The starting design was a nanobody of 121 residues, modelled against the co-chaperonin GroES with its CDR loops lying across a group of the target's strands and neighbouring loops. The structures were computed, and each effect was judged from the predicted interface, with nothing measured in a laboratory.

Target sequence: MNIKPLADRVLILPAPAEEKTIGGIIIPDTAKEKPLKGEVVAVGHGTKDEEMVLKVGDTVLYGKYAGTELEVEGTKYLIMRQSDVLAILG

Starting nanobody: EVQLVESGGGLVQPGGSLRLSCAASGRTDDILRVGWFRQAPGKGRELVASIGIRSGIAYYPDSVEGRFTISRDNAKRMVYLQMNSLRAEDTAVYYCAASTNAILTAEYDYWGQGTQVTVSS

Predicted structure:
């Protein structure tokens, strides 16, 4: 199924979690939430006030509560505005 | 167009390992995602690994239980599937597929001819 985000929205495929223990001891996270990593898999055309700068294939960081979850054929995606993306990696 | 050629299949004992290779040629610049699929006799095609070519991020279904690893080497136009702890139920024809769409669940545009993997004692 193809998905085309509207306006300044982007479709993110979340990366699998990569948490590990250090030396076999579980080290609890600090109180502050860590950003999550994902892949931009579709982009909207932008708006007059918000040019689309994200590109399909970008690796991005986003906040844990960003976006709306969308499930297609057992796969979970996030749809969010470009402004909700924190950074492009690489 | 794009041509995909799989290699590395063969006969292996249970518990063994195989590494499959997928060589891409032709107009590969627009390829955004490569997946490995398998098809056992009498079964449908099943995705076992996928990788975003630009991101390098890998995705796996629960059915492979962490035993497979997909990787890519963009300079060599290669994608690999490392299969460990192989079991009889892994016996299938394995296909490399490529897409110009980065969406994981979109249909794939190009398919290789397949390579047979047989796991038997």
């Amino acid at each position: 199924m193809n998905i085309k985000p509207l306006a300044d929205r982007v479709l993110i495929l979340p990366a699998p979690a990569e948490e590990k223990t250090i030396g076999g001891i579980i080290i609890p996270d600090t109180a502050k939430e860590k950003p999550l990593k994902g892949e931009v898999v579709a982009v909207g055309h932008g708006t007059k006030d918000e040019e689309m700068v994200l590109k399909v294939g970008d690796t991005v960081l986003y906040g844990k509560y960003a976006g709306t979850e969308l499930e297609v054929e057992g796969t979970k995606y996030l749809i969010m505005r470009q402004s909700d993306v924190l950074a492009i990696l690489g | 167009e794009v041509q995909l050629v799989e290699s590395g299949g063969g006969l292996v004992q249970p518990g063994g390992s195989l590494r499959l290779s997928c060589a891409a040629s032709g107009r590969t610049d627009d390829i955004l995602r490569v997946g490995w699929f398998r098809q056992a006799p009498g079964k449908g095609r099943e995705l076992v690994a996928s990788i975003g070519i630009r991101s390098g991020i890998a995705y796996y279904p629960d059915s492979v239980e962490g035993r497979f690893t997909i990787s890519r080497d963009n300079a060599k136009r290669m994608v690999y599937l490392q299969m460990n702890s192989l079991r009889a139920e892994d016996t299938a024809v394995y296909y490399c597929a490529a897409s110009t769409n980065a969406i994981l669940t979109a249909e794939y545009d190009y398919w290789g001819q397949g390579t047979q993997v047989t796991v038997s004692s």

Numbering runs sequentially along each chain, not by an antibody scheme, and residues belong to the binder unless assigned to the target. The acidic target residue Glu39 formed a salt bridge with Arg33 of CDR1 and hydrogen bonds with Ser55 and Tyr59 of CDR2. Arg54 lay against target Val56 and Gly57, and Ile57 against target Ala15. In CDR3, residues 101 to 105 covered the target's N-terminus and a largely nonpolar surface including its Leu11, Leu13, Val41 and Tyr77. This design was the first baseline, and each variant was compared with the best design up to that point.

With S55K and A58G, both in CDR2, the modelled interaction got weaker. Ser55 had hydrogen-bonded to target Glu39. Lysine might seem a natural partner for that acid, but it made no salt bridge and only grazed other residues, perhaps being too long for the site. Position 58 hardly reached target Pro16 as either alanine or glycine.

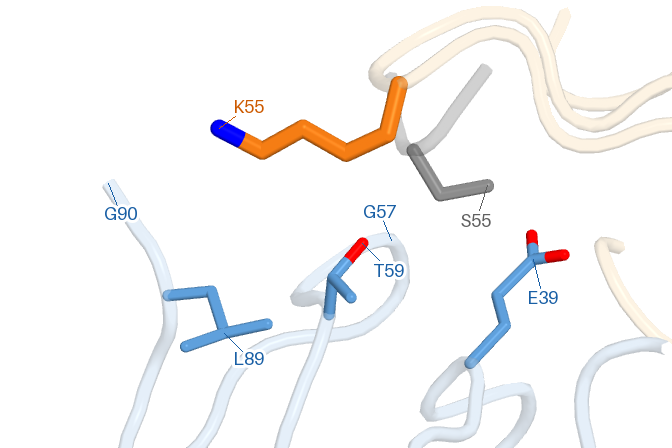
S55K near target Glu39, Gly57 and Thr59, with the old side chain gray, the new one orange and target residues blue. These views use one predicted model apiece and draw its polar contacts as dashes; some don't hold up in repeat predictions, and the text doesn't count them.

The variant carrying Y59H and I103Q was predicted to bind better. Ile103 had only packed against the target. Gln103 still lay against target Asn2, Ile3, Leu11 and Val41, and its amide added hydrogen bonds to Asn2 and the Ile3 backbone. Glutamine plausibly suits a place where nonpolar surface meets exposed polar groups. His59 kept the packing on target Leu13 and Pro16, trading tyrosine's hydrogen bonds for one to the target's Pro14 backbone. The credit could not be divided, and both mutations entered the baseline.

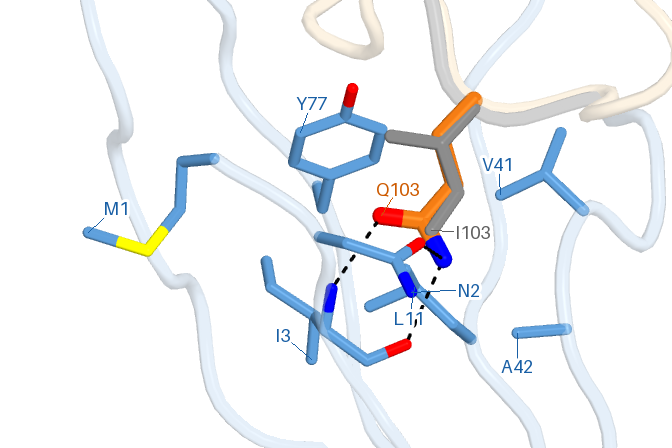
I103Q among target Asn2, Ile3, Leu11 and Val41.

Combining S55T with N101P was predicted to weaken binding greatly. Thr55 preserved serine's hydrogen bond to target Glu39, but Pro101 lost the bond that Asn101 had made to target Asn2. The nanobody shifted, and Arg54 left target Val56 and Gly57. Proline lacks a side-chain amide and restricts the backbone, so it was the likelier cause.

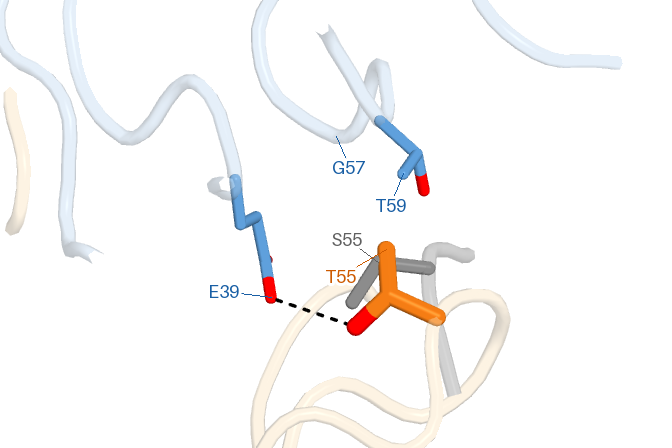
S55T beside target Glu39, Gly57 and Thr59.

A102H and L104T in CDR3 gave a weaker modelled interaction. Ala102 had rested on target Val41, and Leu104 on target Leu13 and Thr75, with its backbone bonded to target Tyr77. The binder settled in a different position, where both new residues made only glancing contact. A bulky ring at 102 and a polar group at 104 may each fit this nonpolar surface poorly.

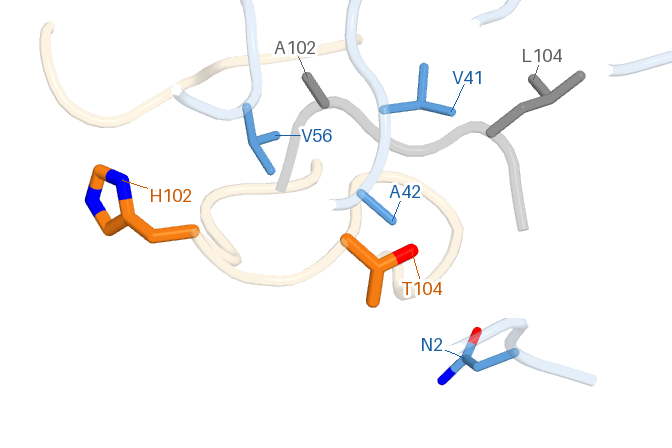
L104T and A102H near target Asn2, Val41, Ala42 and Val56, with the old binder laid onto the new pose.

A variant with R33I and R54K was predicted to bind far worse, and the model could not place it reliably. In the baseline, Arg33 paired with target Glu39, while Arg54 bonded to the target's Val56 backbone and formed a salt bridge with its Asp58. Isoleucine cannot supply a charge, and lysine keeps the charge without arginine's broad hydrogen-bonding group. Either loss could have mattered.

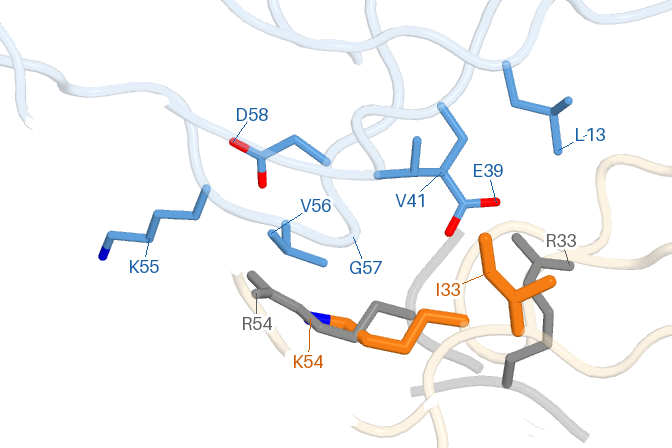
R54K and R33I with target Glu39, Val56, Gly57 and Asp58.

After H59L and T105R, the modelled interaction was much weaker. Thr105 had been closely fitted, hydrogen-bonding to the target's Met1 backbone and Tyr77 and packing on its Val72 and Thr75. Arg105 merely brushed target Asn2, which suggests that a long charged chain could not take its place. Leu59 retained target Leu13 but lost the contacts with target Pro14 and Pro16.

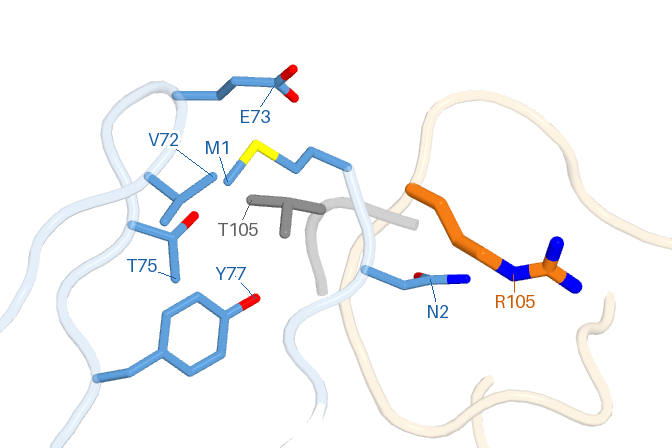
T105R near target Met1, Asn2, Val72, Thr75 and Tyr77.

Introducing L32D and I57E was predicted to weaken binding severely, leaving no dependable model of the complex. Leu32 had been at the fringe of the interface, whereas Ile57 packed on target Ala15, Lys37 and Gly38. Both mutations put negative charge near target Glu39, so repulsion, along with lost packing, was a reasonable explanation.

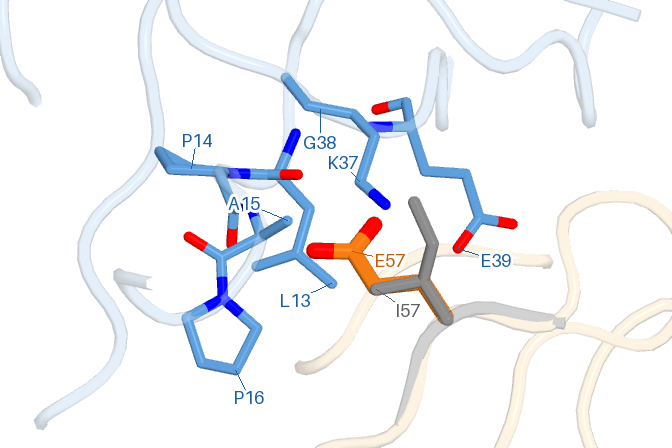
I57E near target Ala15, Lys37, Gly38 and Glu39, with the variant laid onto the earlier design's pose.

The S55Q and H59V variant was also predicted to bind much worse, with its position on the target uncertain. Glutamine can hydrogen-bond, but may have been too long to meet target Glu39 as Ser55 did. Valine had no side-chain group to replace the bond from His59 to the target's Pro14 backbone.

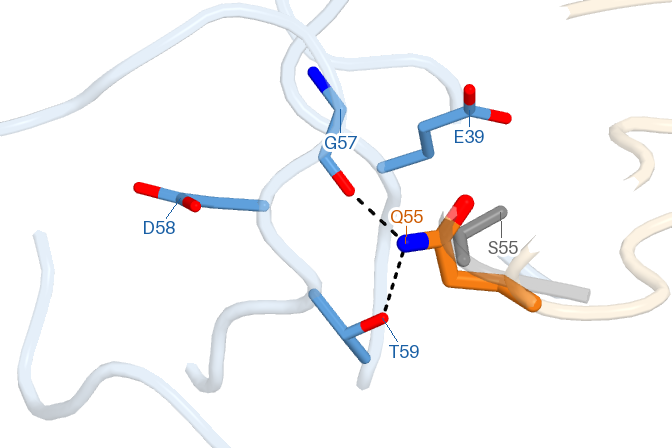
S55Q with target Glu39, Gly57, Asp58 and Thr59.

With L104V and T105N, the modelled interaction got stronger. Val104 did what leucine had done, packing on target Leu13 and Thr75 and keeping the backbone bond to target Tyr77. Asn105 retained the backbone pairing with target Met1, gave up threonine's contacts with target Tyr77, and instead hydrogen-bonded to the target's Val72 backbone and Thr75 while resting on its Glu73. A short amide appeared to suit this polar edge, although its effect was not isolated. His59 also moved from target Pro14 and Pro16 toward target Thr75. Both mutations were carried into the new baseline.

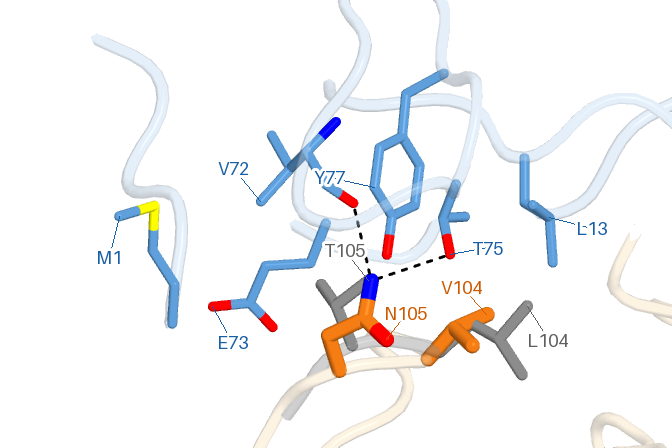
T105N and L104V among target Met1, Leu13, Val72, Glu73, Thr75 and Tyr77.

I57W paired with N101Y was predicted to weaken binding sharply. Trp57 spread over more of the target than isoleucine had, reaching its Pro16, Lys37 and Thr59. Tyr101, however, found no stable partner, and the hydrogen bonds from both 101 and Gln103 to target Asn2 disappeared. Broader contact in CDR2 apparently did not make up for lost polar bonds in CDR3.

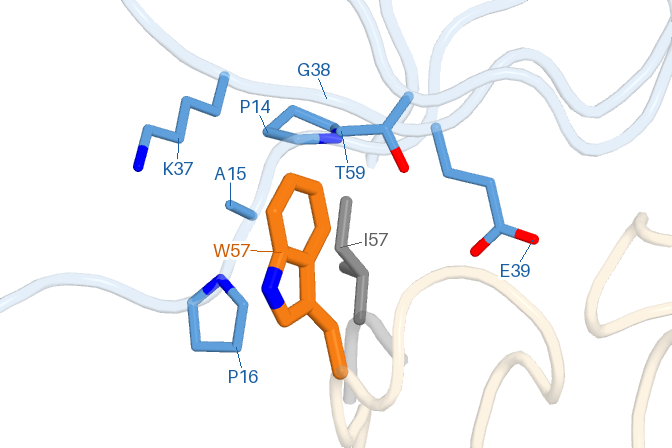
I57W against target Ala15, Pro16, Lys37, Gly38 and Thr59.

The modelled interaction became far weaker with N101T and Q103V. Thr101 did not hold on to target Asn2, and Val103 kept only the packing on target Val41, losing glutamine's contacts with target Asn2, Ile3 and Leu11. These short, branched side chains probably could not reach the target's N-terminal segment as the amides had.

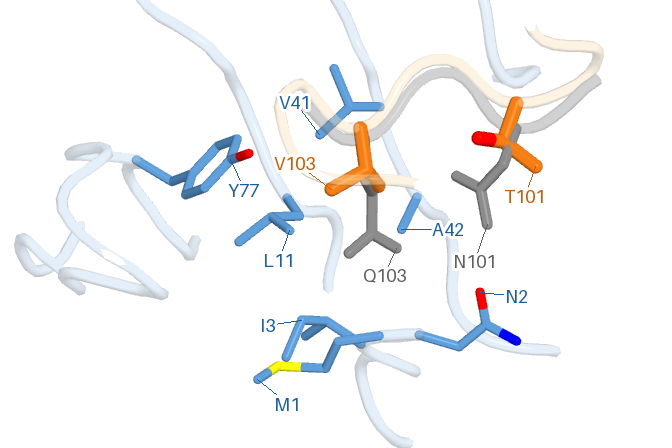
Q103V and N101T near target Asn2, Ile3, Leu11 and Val41.

Substituting leucines through R33L and I57L gave a variant predicted to bind far worse. The salt bridge to target Glu39 vanished, as did the packing of position 57 on target Ala15, Gly38 and Glu39. The whole binder moved, and even Val104 and Asn105 lost contacts. Since I57L is chemically mild, removal of the charge was the more plausible trigger.

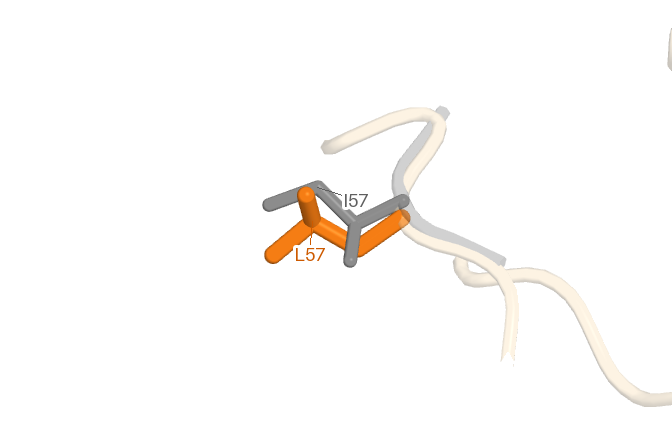
I57L, with the old binder laid onto the new pose and no target residue close enough to draw.

N101R together with N105L was predicted to weaken binding substantially. Arg101 made no lasting contact, and Leu105 only skimmed target Val72 and Tyr77, without asparagine's hydrogen bonds. Between them, Ala102 and Gln103 lost their packing on target Val41. The two asparagines may therefore have helped hold the intervening residues against the target.

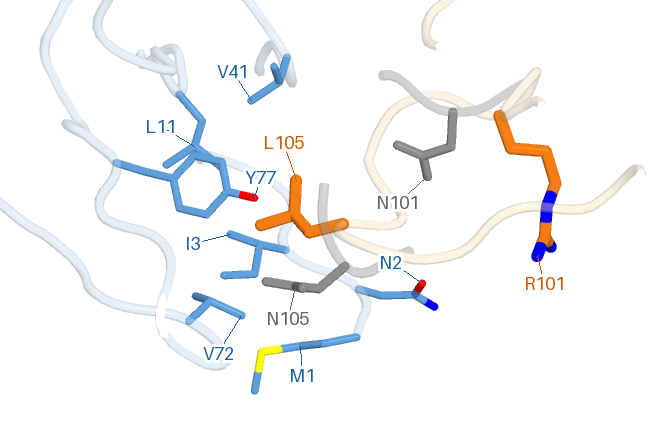
N105L and N101R near target Met1, Asn2, Val41, Val72 and Tyr77.

For S55D with N105L, the modelled interaction was much weaker and no trustworthy arrangement emerged. Aspartate replaced a hydroxyl that bonded to target Glu39 with a charge likely to repel it. Leucine, though close to asparagine in size, could not offer the side-chain hydrogen bonding that suited target Val72 and Thr75.

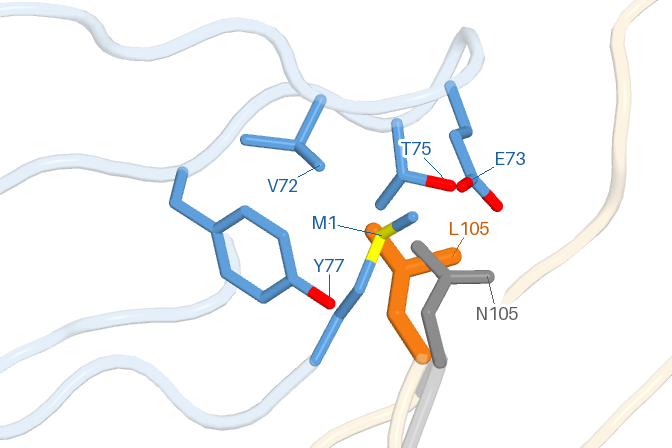
N105L with target Met1, Val72, Glu73, Thr75 and Tyr77.

The variant bearing R33Y and S55T was predicted to bind much worse and could not be positioned with confidence. Both original residues had engaged target Glu39. Threonine had kept that hydrogen bond in the earlier S55T variant, so suspicion fell mainly on tyrosine, which cannot form arginine's salt bridge.

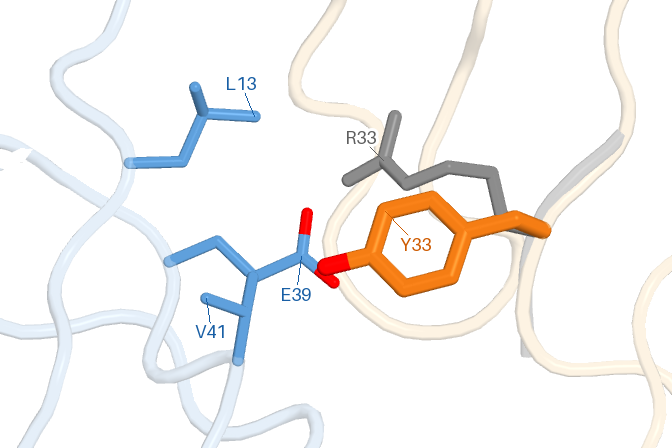
R33Y near target Leu13, Glu39 and Val41, with the variant laid onto the earlier design's pose.

N101T with Q103I, which restored the original isoleucine, was predicted to weaken binding. Thr101 again lost target Asn2, and Ile103 packed only on target Val41, without glutamine's hydrogen bonds. The setback was smaller than with N101T and Q103V, so beside Thr101 isoleucine was preferred to valine. The contacts, alike in both, did not explain why.

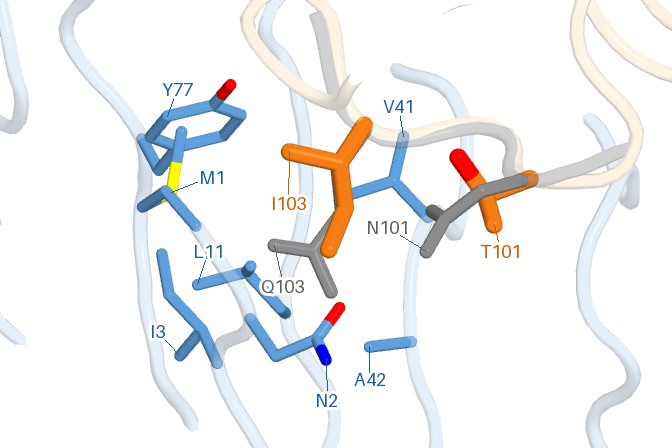
Q103I and N101T near target Asn2, Ile3, Leu11 and Val41.

With R33E and V104F, the modelled interaction weakened greatly, and the binder's placement became unreliable. Glutamate reversed the charge facing target Glu39, presumably turning attraction into repulsion. Phenylalanine may also have crowded the space by target Leu13, Thr75 and Tyr77 that had accommodated valine and leucine.

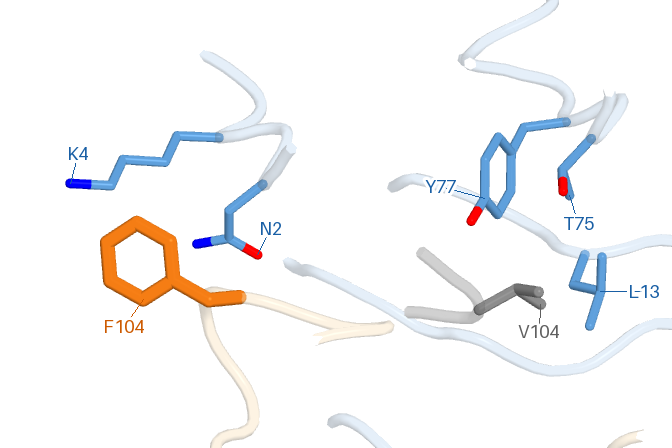
V104F near target Leu13, Thr75 and Tyr77, with the variant laid onto the earlier design's pose.

A102K and N105W produced a variant predicted to bind far worse. Lys102 lost alanine's seat on target Val41. Trp105 packed on target Val41 and Tyr77 but made none of asparagine's hydrogen bonds. The binder was displaced, and Asn101 and Gln103 both lost their bonds to target Asn2, suggesting that this stretch had little room for bulk.

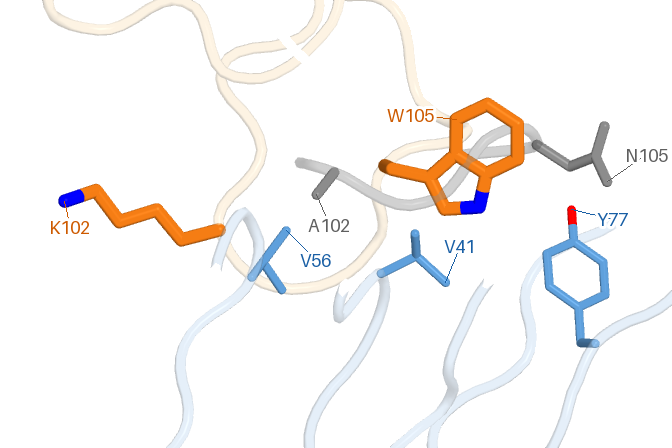
N105W and A102K near target Val41, Val56 and Tyr77, with the old binder laid onto the new pose.

The CDR2 pair G52M and H59N was predicted to weaken binding markedly. Met52 packed on target Glu39, which glycine had scarcely reached, but Ser55 lost its own packing there and Arg54 left target Gly57. Asn59 kept target Leu13 and lost target Thr75. The added side chain may have crowded its neighbours, though the loss of the histidine ring could also have contributed.

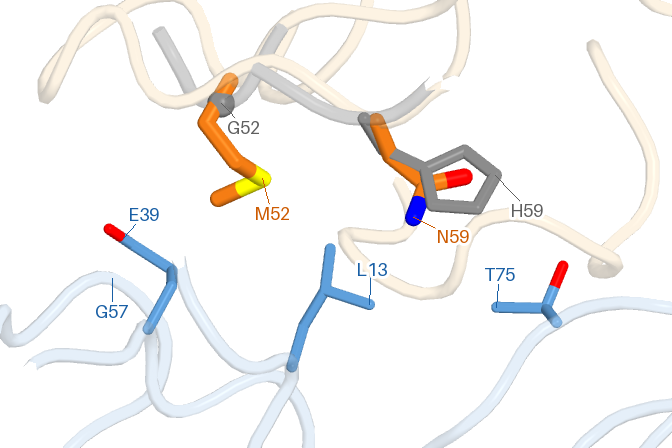
H59N and G52M with target Leu13, Glu39, Gly57 and Thr75.

The best design overall was the baseline carrying Y59H, I103Q, L104V and T105N. It was predicted to bind better than the starting nanobody, and its interface was modelled with confidence.

Final nanobody: EVQLVESGGGLVQPGGSLRLSCAASGRTDDILRVGWFRQAPGKGRELVASIGIRSGIAHYPDSVEGRFTISRDNAKRMVYLQMNSLRAEDTAVYYCAASTNAQVNAEYDYWGQGTQVTVSS

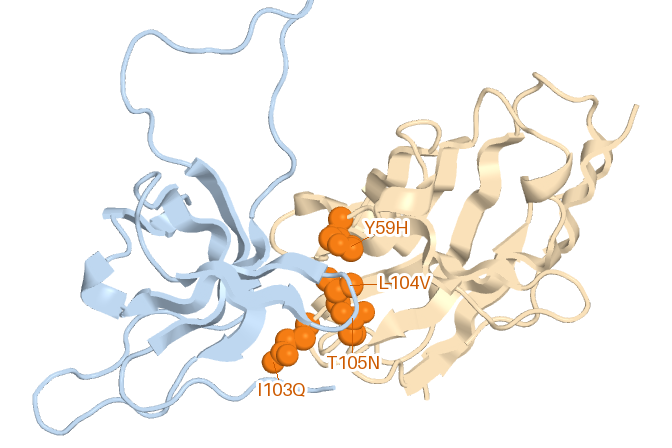
The whole final complex, with the target pale blue, the binder pale orange and side chains that differ from the start as orange spheres.

Because mutations always came in pairs, the preferences at single positions remained inferences. Around target Glu39, the predictions favored a positive arginine at 33 and a small hydroxyl at 55, flanked by Arg54, nonpolar packing from Ile57 and a histidine ring at 59 against target Leu13. In CDR3 they favored amides at 101 and 103 for the target's Asn2 and Ile3 backbone, a small alanine at 102 over its Val41, a modest aliphatic residue at 104 against its Leu13, and a short amide at 105 for its Val72 backbone and Thr75. They argued against removing the charge at 33, placing acids near target Glu39, lengthening residue 55, or exchanging the compact, hydrogen-bonding CDR3 residues for bulky or purely nonpolar ones.